Scientist: What surface does this minibinder cover on its target, the SKP1-like protein from Acer, and what are we starting from?

Target: MSTSRKITLKCSDGEALEVDEAVVLESQMIKKIIKDDCADNGILLPEVTSKILYKIIEYCKKHVESPKSNDCATGAVGDDLKAWDAEFVKVDQDTLFDLILAVNCLNIKSLLDLTCQTVLGLTDGKTFEELVKWYNIKVDLEK

Starting binder: PSLEEELLRLVREAIRNGEFDLEELIRRFGPNGSHVLFFVERLRERARRRSPESIIDVAETFVRYFIAFLQ

The two are predicted to dock like this:
């Protein structure tokens, strides 16, 4: 019995997405749920909106199709994926932090690494005052 | 204990207790300490009702990359 299985993911905003199992196995959290045979009624993601989940699934789809590192012209494939990742993280800060929290919950290490490194790159060389503005943080140094 | 381990300890304590000693972080780590604090505060703002442990995981990952990035 060899078929492409669909996994239903239920988002915090009430929407549901059906995704190929192979794609969602990038998430160690979902992989565990599937291995425990607990995915039949869908997987509830109470902290992830459909907007953020859709973006995460786009990442997972790209990376499932791309890990053929030893195919012909493998060097060109690696460079294309890096360029794709760089474009993928060109998002506003709210989206970036929502991604960070969601991918940590889903335990997608490669995307967590990418997003954290993106924050570091965006904040490199900023002064204290520039960081306060970038993070949109109220700071009370008198305490 | 290494500088990384000390920073991780302070960050974990701050997240779990809800109190952050910004003055101590800046005194010990300079602007680097304030950067980690700002990242953690932004995470907490976006996290809503997530467990402290999930926020700690993200913060530890960030600190590890942050220390390596400074090298």
């Amino acid at each position: 019995m060899s078929t492409s299985r669909k996994i239903t993911l239920k988002c915090s905003d009430g929407e549901a997405l059906e995704v190929d199992e192979a794609v969602v196995l990038e998430s160690q959290m979902i992989k565990k749920i599937i291995k425990d045979d607990c995915a039949d009624n869908g997987i509830l993601l109470p902290e992830v909106t459909s907007k953020i989940l859709y973006k995460i699934i786009e990442y997972c789809k790209k990376h499932v199709e791309s890990p053929k590192s030893n195919d012909c012209a493998t060097g060109a494939v690696g460079d294309d994926l890096k360029a794709w990742d760089a474009e993928f993280v060109k998002v506003d800060q709210d989206t970036l932090f929502d991604l960070i929290l969601a991918v940590n919950c889903l335990n997608i290490k490669s995307l967590l690494d990418l997003t954290c490194q993106t924050v570091l790159g965006l904040t490199d060389g900023k002064t204290f005052e520039e960081l306060v503005k970038w993070y949109n943080i109220k700071v009370d140094l008198e305490k | 204990p290494s500088l990384e381990e000390e920073l991780l300890r302070l960050v974990r304590e701050a997240i779990r207790n809800g109190e952050f000693d910004l003055e101590e972080l800046i005194r010990r780590f300079g602007p680097n300490g304030s950067h980690v604090l700002f990242f953690v505060e932004r995470l907490r703002e976006r996290a809503r009702r997530r467990s402290p442990e999930s926020i700690i995981d993200v913060a530890e990952t960030f600190v590890r990359y942050f220390i390596a990035f400074l090298q």

Colleague: It covers a largely helical surface. The target's F97, L101, L120, F128 and Y135 offer hydrophobic contacts, bordered by acidic E47, D94 and D98. All structures and outcomes here come from computer prediction, not laboratory measurement.

Scientist: What does H35D+F66M do to the binder?

Colleague: The modelled interface deteriorates. In the binder's third helix, H35 hydrogen-bonds to target T123 and Y135 and rests against L131. The shorter aspartate reaches only T123, and the pose shifts. M66 still touches target L120, though either replacement could contribute.

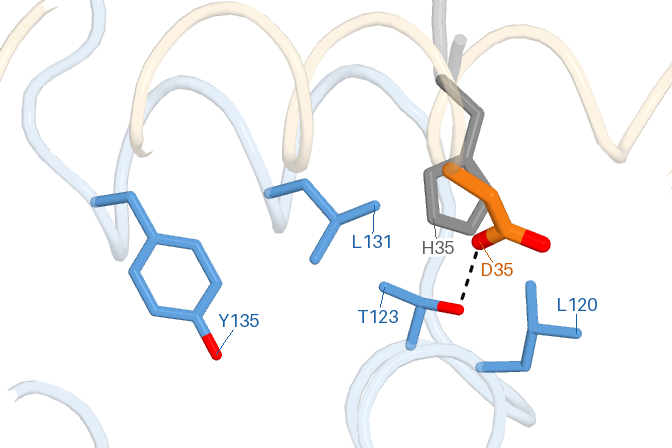
Binder H35D beside target T123, L131 and Y135, with old side chains gray, new ones orange and target residues blue. These views use one predicted model apiece and draw its polar contacts as dashes; the text goes by what most predictions agree on, which may be fewer bonds.

Scientist: And F39Y+R42L+L43H?

Colleague: The modelled interface deteriorates sharply, leaving no reliable pose. All three original residues lie against target F97. Adding polar groups at 39 and 43 while removing R42's salt bridge to target D94 may be too disruptive.

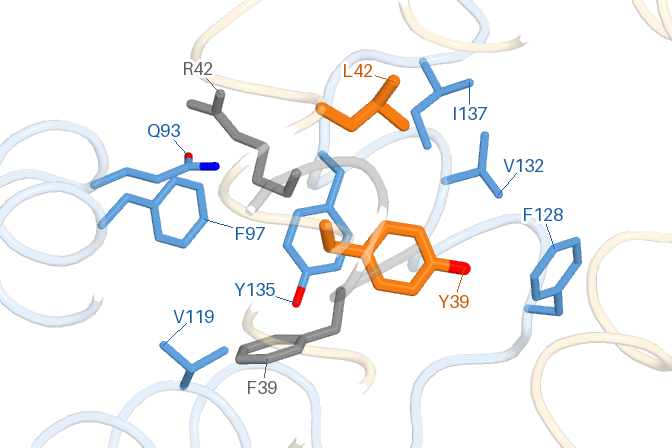
Binder F39Y and R42L near target Q93, F97 and Y135.

Scientist: How about F38I+R42K+R64Y?

Colleague: The modelled interface holds steady, so the starting design remains the running best. I38 covers less of the target's hydrophobic patch around F128. K42 loses the D94 salt bridge but keeps the Q93 hydrogen bond and adds one to target Y135's backbone, perhaps compensating. Position 64 makes no lasting contact either way.

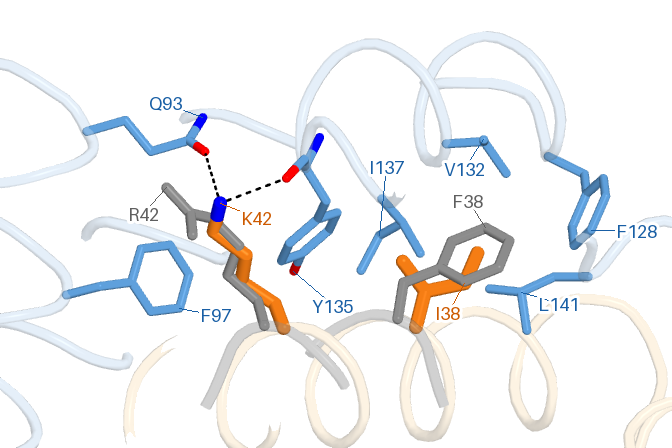
Binder F38I and R42K with target Q93, F97, F128 and Y135.

Scientist: What happens with R42V+R46N?

Colleague: The modelled interface deteriorates severely. These third-helix arginines pair with target D94 and D98. Valine keeps only packing against F97 and Y135, asparagine has no stable contact, and the pose moves. The acidic edge probably needs positive partners.

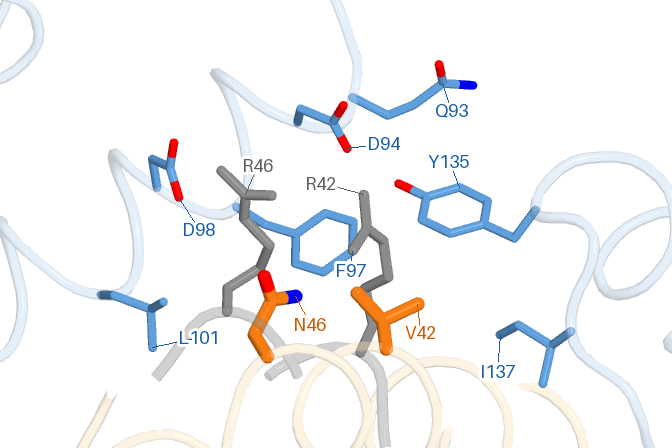
Binder R42V and R46N facing target D94, F97 and D98.

Scientist: And F39L+V58F?

Colleague: Here the modelled interface deteriorates. Leucine retains target F97 and Y135 but misses I100 and V119, suggesting it underfills the space. In the fourth helix, F58 meets target I100 and N104 just as valine does, so its bulk finds no new partner.

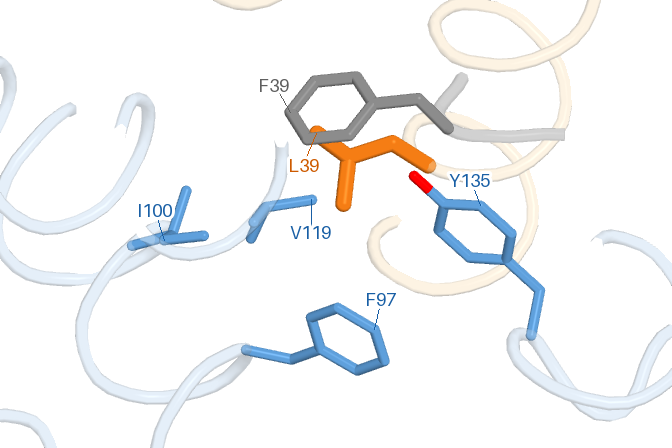
Binder F39L among target F97, I100, V119 and Y135.

Scientist: What about F38Y+R50K+F62Q?

Colleague: The modelled interface deteriorates so far that no dependable pose emerges. Tyrosine adds a hydroxyl at a hydrophobic patch, glutamine replaces a ring against target V119 and L120, and lysine alters the loop residue paired with target E47. Any could be responsible.

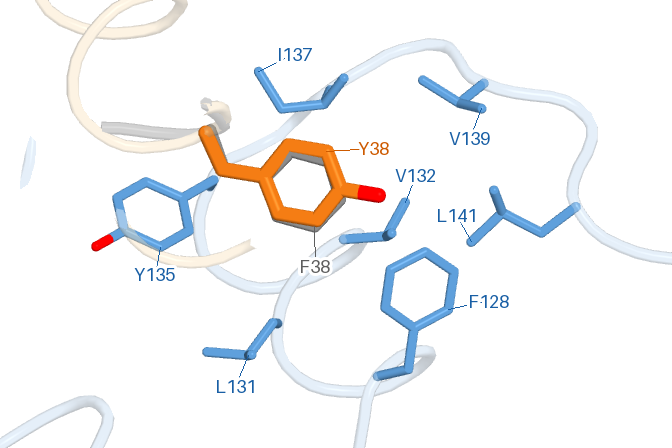
Binder F38Y beside target F128, L131, V132 and Y135.

Scientist: And F38M alone?

Colleague: The modelled interface improves, making this the running best. Methionine keeps target F128, L131, V132, Y135 and I137, giving up V139. Binder E41 now touches I137, and R46 touches F97. A flexible hydrophobic chain may let the helix settle more comfortably than a rigid ring does.

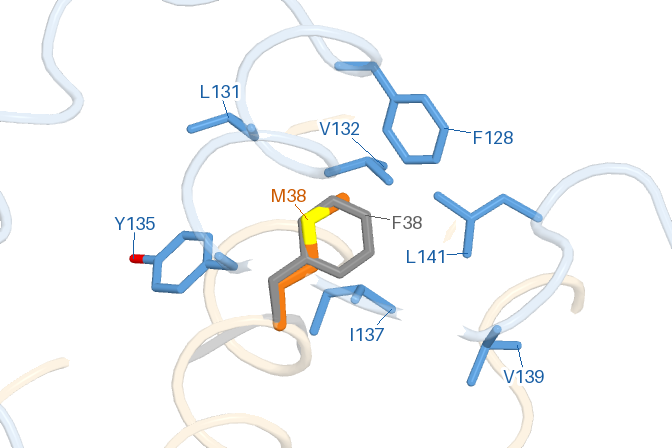
Binder F38M among target F128, L131, V132, Y135 and I137.

Scientist: Building on that, R42I+R50F+S54Y?

Colleague: The modelled interface deteriorates. Y54 gains packing and backbone hydrogen bonds at target L101 and C105, but the salt bridges from 42 to D94 and from 50 to E47 disappear. Binder H35 and F39 also lose target Y135. The added contacts apparently cannot cover those losses.

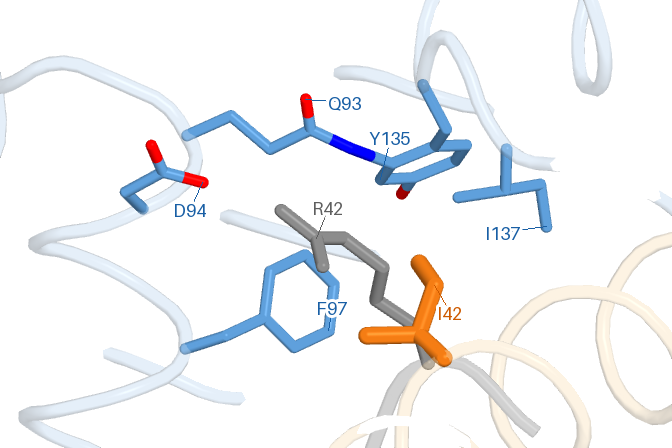
Binder R42I near target Q93, D94, F97 and Y135.

Scientist: How does F39W+R50K fare?

Colleague: The modelled interface deteriorates drastically, with no trustworthy pose. Tryptophan may overcrowd the space between target F97, V119 and Y135. However, R50K appears in an earlier variant that also loses its pose, so I cannot single out the ring.

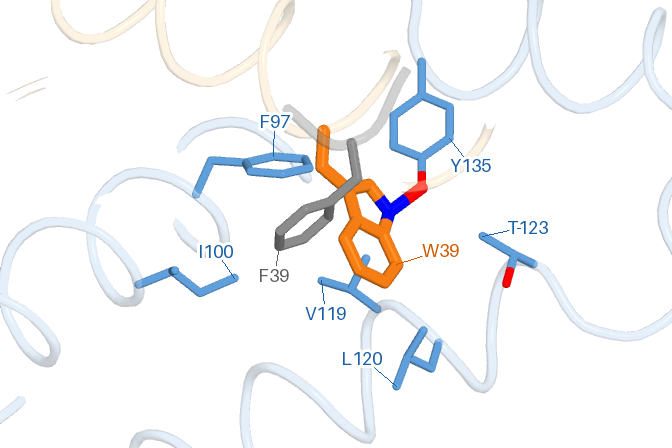
Binder F39W among target F97, I100, V119 and Y135.

Scientist: What about I26R+A47G?

Colleague: With these, the modelled interface improves, and both enter the running best. In the second helix, R26 keeps isoleucine's contact with target F128 and adds a salt bridge to E129. Nearby, binder L22 gains target V132 and L25 gains F128. Loop residue G47 largely gives up alanine's contact with target L101. The salt bridge is a plausible explanation, but neither replacement is tested alone.

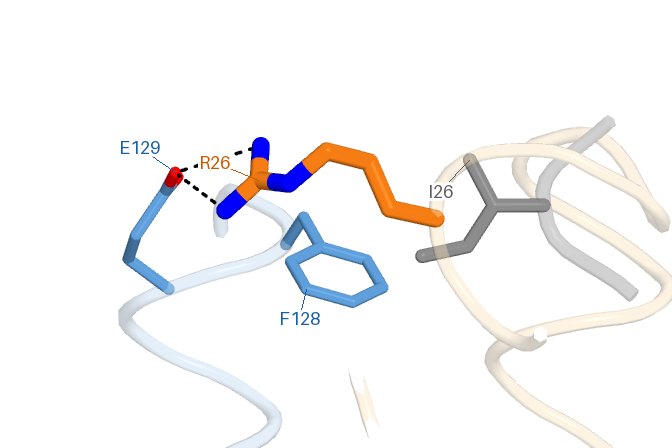
Binder I26R beside target F128 and E129, with the old binder overlaid on the new pose.

Scientist: And H35E?

Colleague: The modelled interface deteriorates. Glutamate preserves histidine's contacts with target T123, L131 and Y135, so those don't explain it. A negative charge may sit poorly in these partly hydrophobic surroundings, and binder L22 and L25 lose some packing.

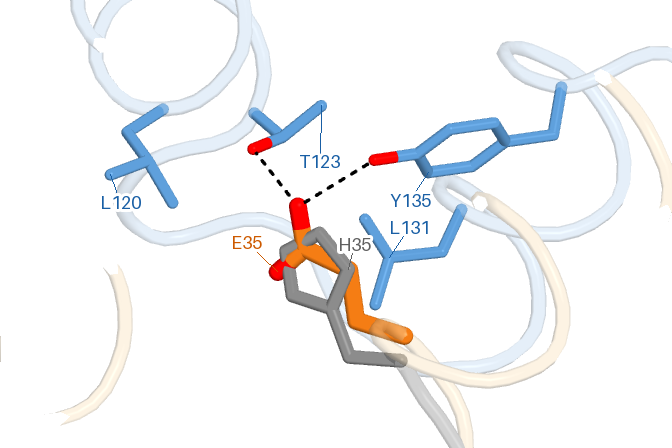
Binder H35E beside target T123, L131 and Y135.

Scientist: What comes of R50N+F66V?

Colleague: This variant's modelled interface deteriorates. N50 still hydrogen-bonds to target E47, but loses the salt bridge and the contact with L101. V66 scarcely reaches target L120. Both side chains are shorter, and either could matter.

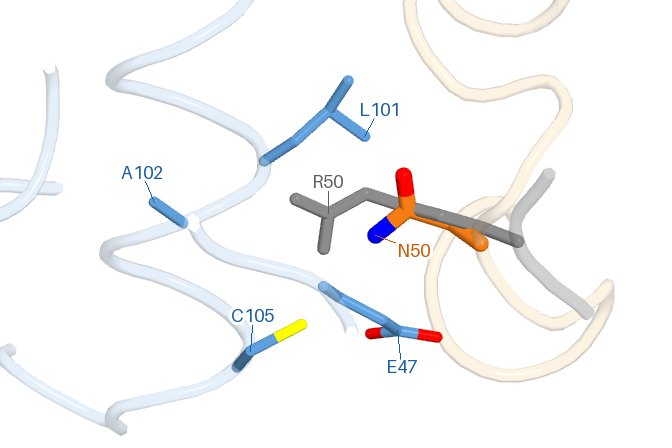
Binder R50N near target E47 and L101.

Scientist: And F20V+R44M+F69R?

Colleague: The modelled interface is essentially unchanged, and none is kept. Binder positions 20 and 44 have no consistent target contact before or after. Near the fourth helix's end, R69 retains phenylalanine's packing on target L120 but loses D124, so a ring seems dispensable there.

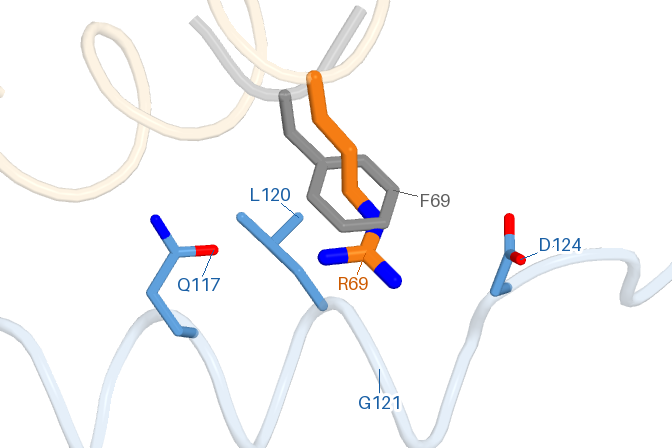
Binder F69R near target Q117, L120 and D124.

Scientist: How about H35V+F69Y?

Colleague: The modelled interface deteriorates. Valine's side chain cannot hydrogen-bond and touches only target T123, abandoning L131 and Y135. Y69 gains a hydrogen bond to target D124, which apparently isn't enough to compensate.

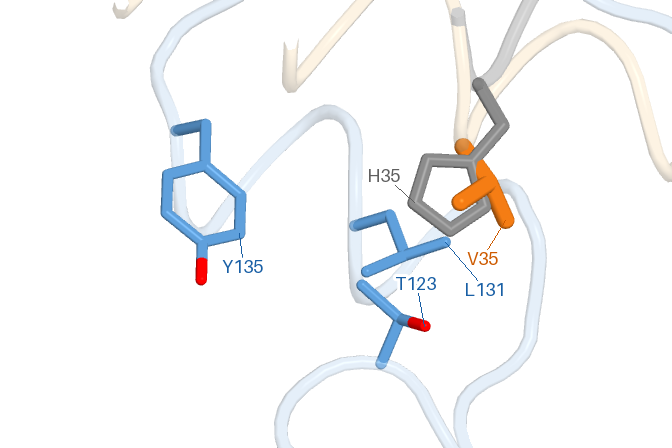
Binder H35V beside target T123, L131 and Y135.

Scientist: What does E45N+R46Y do?

Colleague: The modelled interface deteriorates by a wide margin. Binder E45 only grazes target N136 and K138, so position 46 is the likelier cause. Tyrosine lies against target D94, F97 and D98, but cannot reproduce arginine's salt bridges to the aspartates.

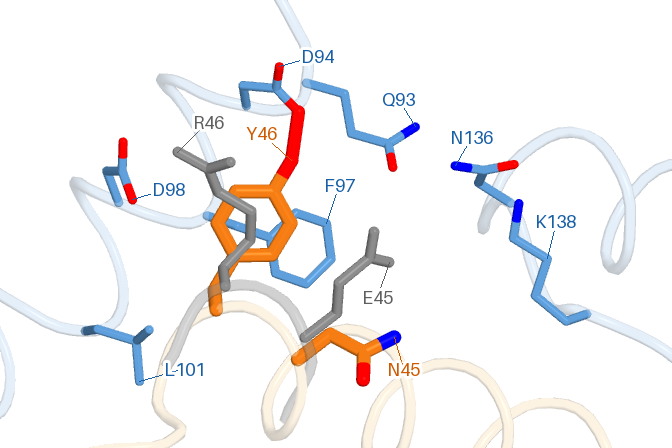
Binder R46Y and E45N with target D94, D98, N136 and K138.

Scientist: And F66V by itself?

Colleague: Even without R50N, the modelled interface deteriorates. Valine hardly meets target L120, where phenylalanine packs. Binder L22 and L25 also lose packing, and R26 its salt bridge, suggesting that this ring helps seat the wider interface.

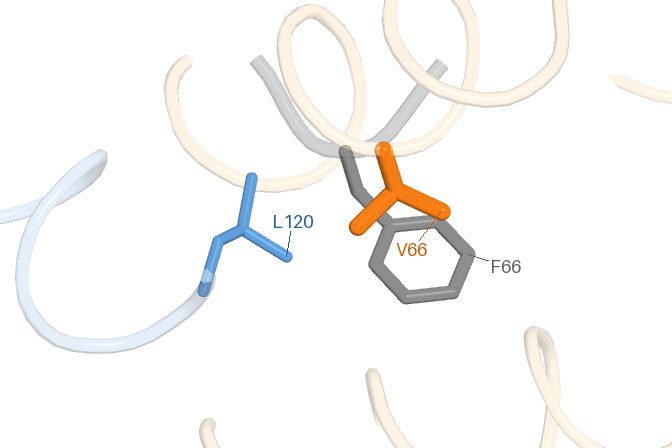
Binder F66V beside target L120.

Scientist: What about E41R+P52E+F69R?

Colleague: The modelled interface improves, and all three join the running best. R69 keeps target L120 and trades D124 packing for a hydrogen bond to Q117. R41 touches target I137 as glutamate does, while position 52 stays clear of the target. F69R also appears in a neutral variant, without that hydrogen bond, so the credit is uncertain.

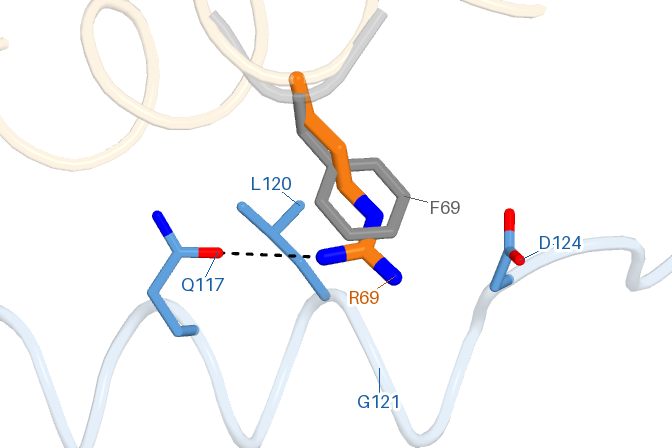
Binder F69R with target Q117, L120 and D124.

Scientist: And H35M?

Colleague: The modelled interface deteriorates. Methionine packs against target T123 and L131 but loses the hydrogen bonds and all contact with Y135. Taken with the other replacements here, this suggests the site suits a ring that can hydrogen-bond without carrying negative charge.

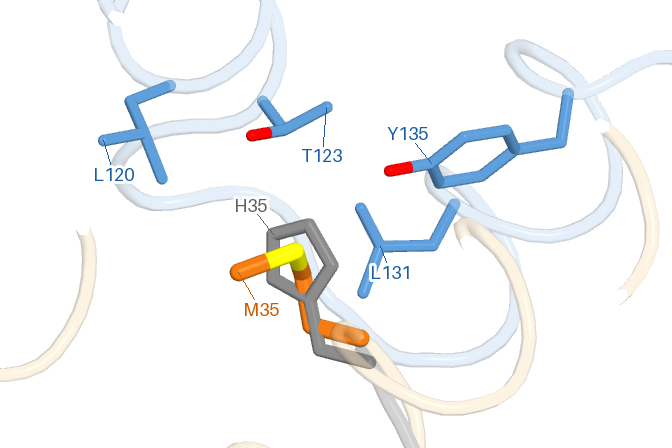
Binder H35M beside target T123, L131 and Y135.

Scientist: What happens with L43F+R46F+R69K?

Colleague: The modelled interface deteriorates greatly. F43 adds target I100, and K69 exchanges the Q117 hydrogen bond for a salt bridge to D124 and a hydrogen bond to L120's backbone. But F46 cannot pair with target D94 and D98, and binder R50 loses its salt bridge to E47. As with tyrosine at 46, lost charge pairing is the likely cost.

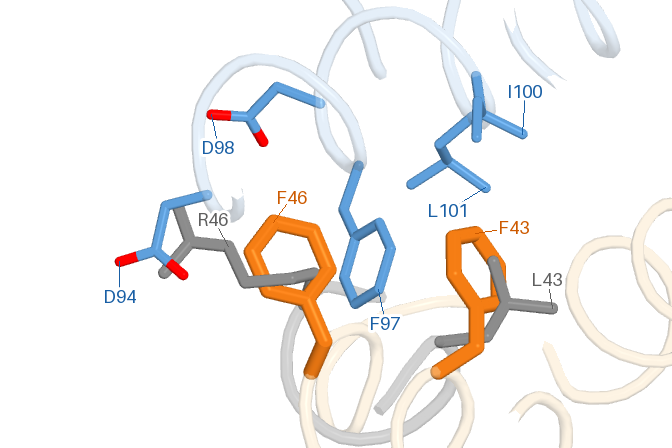
Binder R46F and L43F near target D94, F97, D98 and I100.

Scientist: Which design is best overall?

Colleague: The one carrying I26R+F38M+E41R+A47G+P52E+F69R. Its modelled interface improves greatly over the start and is predicted with confidence.

Final binder: PSLEEELLRLVREAIRNGEFDLEELRRRFGPNGSHVLMFVRRLRERGRRRSEESIIDVAETFVRYFIARLQ

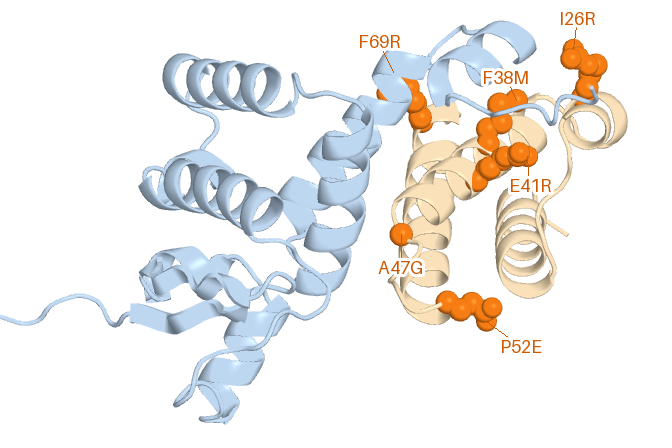
The final complex, with the target pale blue, the binder pale orange and side chains differing from the start as orange spheres.

Scientist: So what does this target want from a binder?

Colleague: The predictions favor a hydrophobic center with positive edges. Binder M38 suits the target's F128 patch, F39 and L43 cover F97, and F62 and F66 cover L120. Histidine at 35, bridging target T123 and Y135, outperforms every alternative tried.

Around that center, they favor arginine at binder 46 for target D94 and D98, at 50 for E47, and arginine or possibly lysine at 42. Arginines at 26 and 69, reaching target E129 and Q117, belong to improved variants, though their individual effects are unresolved.

The predictions argue against shrinking binder F66 to valine, replacing H35 or neutralizing the arginines that face the target's acidic edge. Less certainly, since these changes come in combinations, they also disfavor resizing F39 or adding polar groups to the hydrophobic center.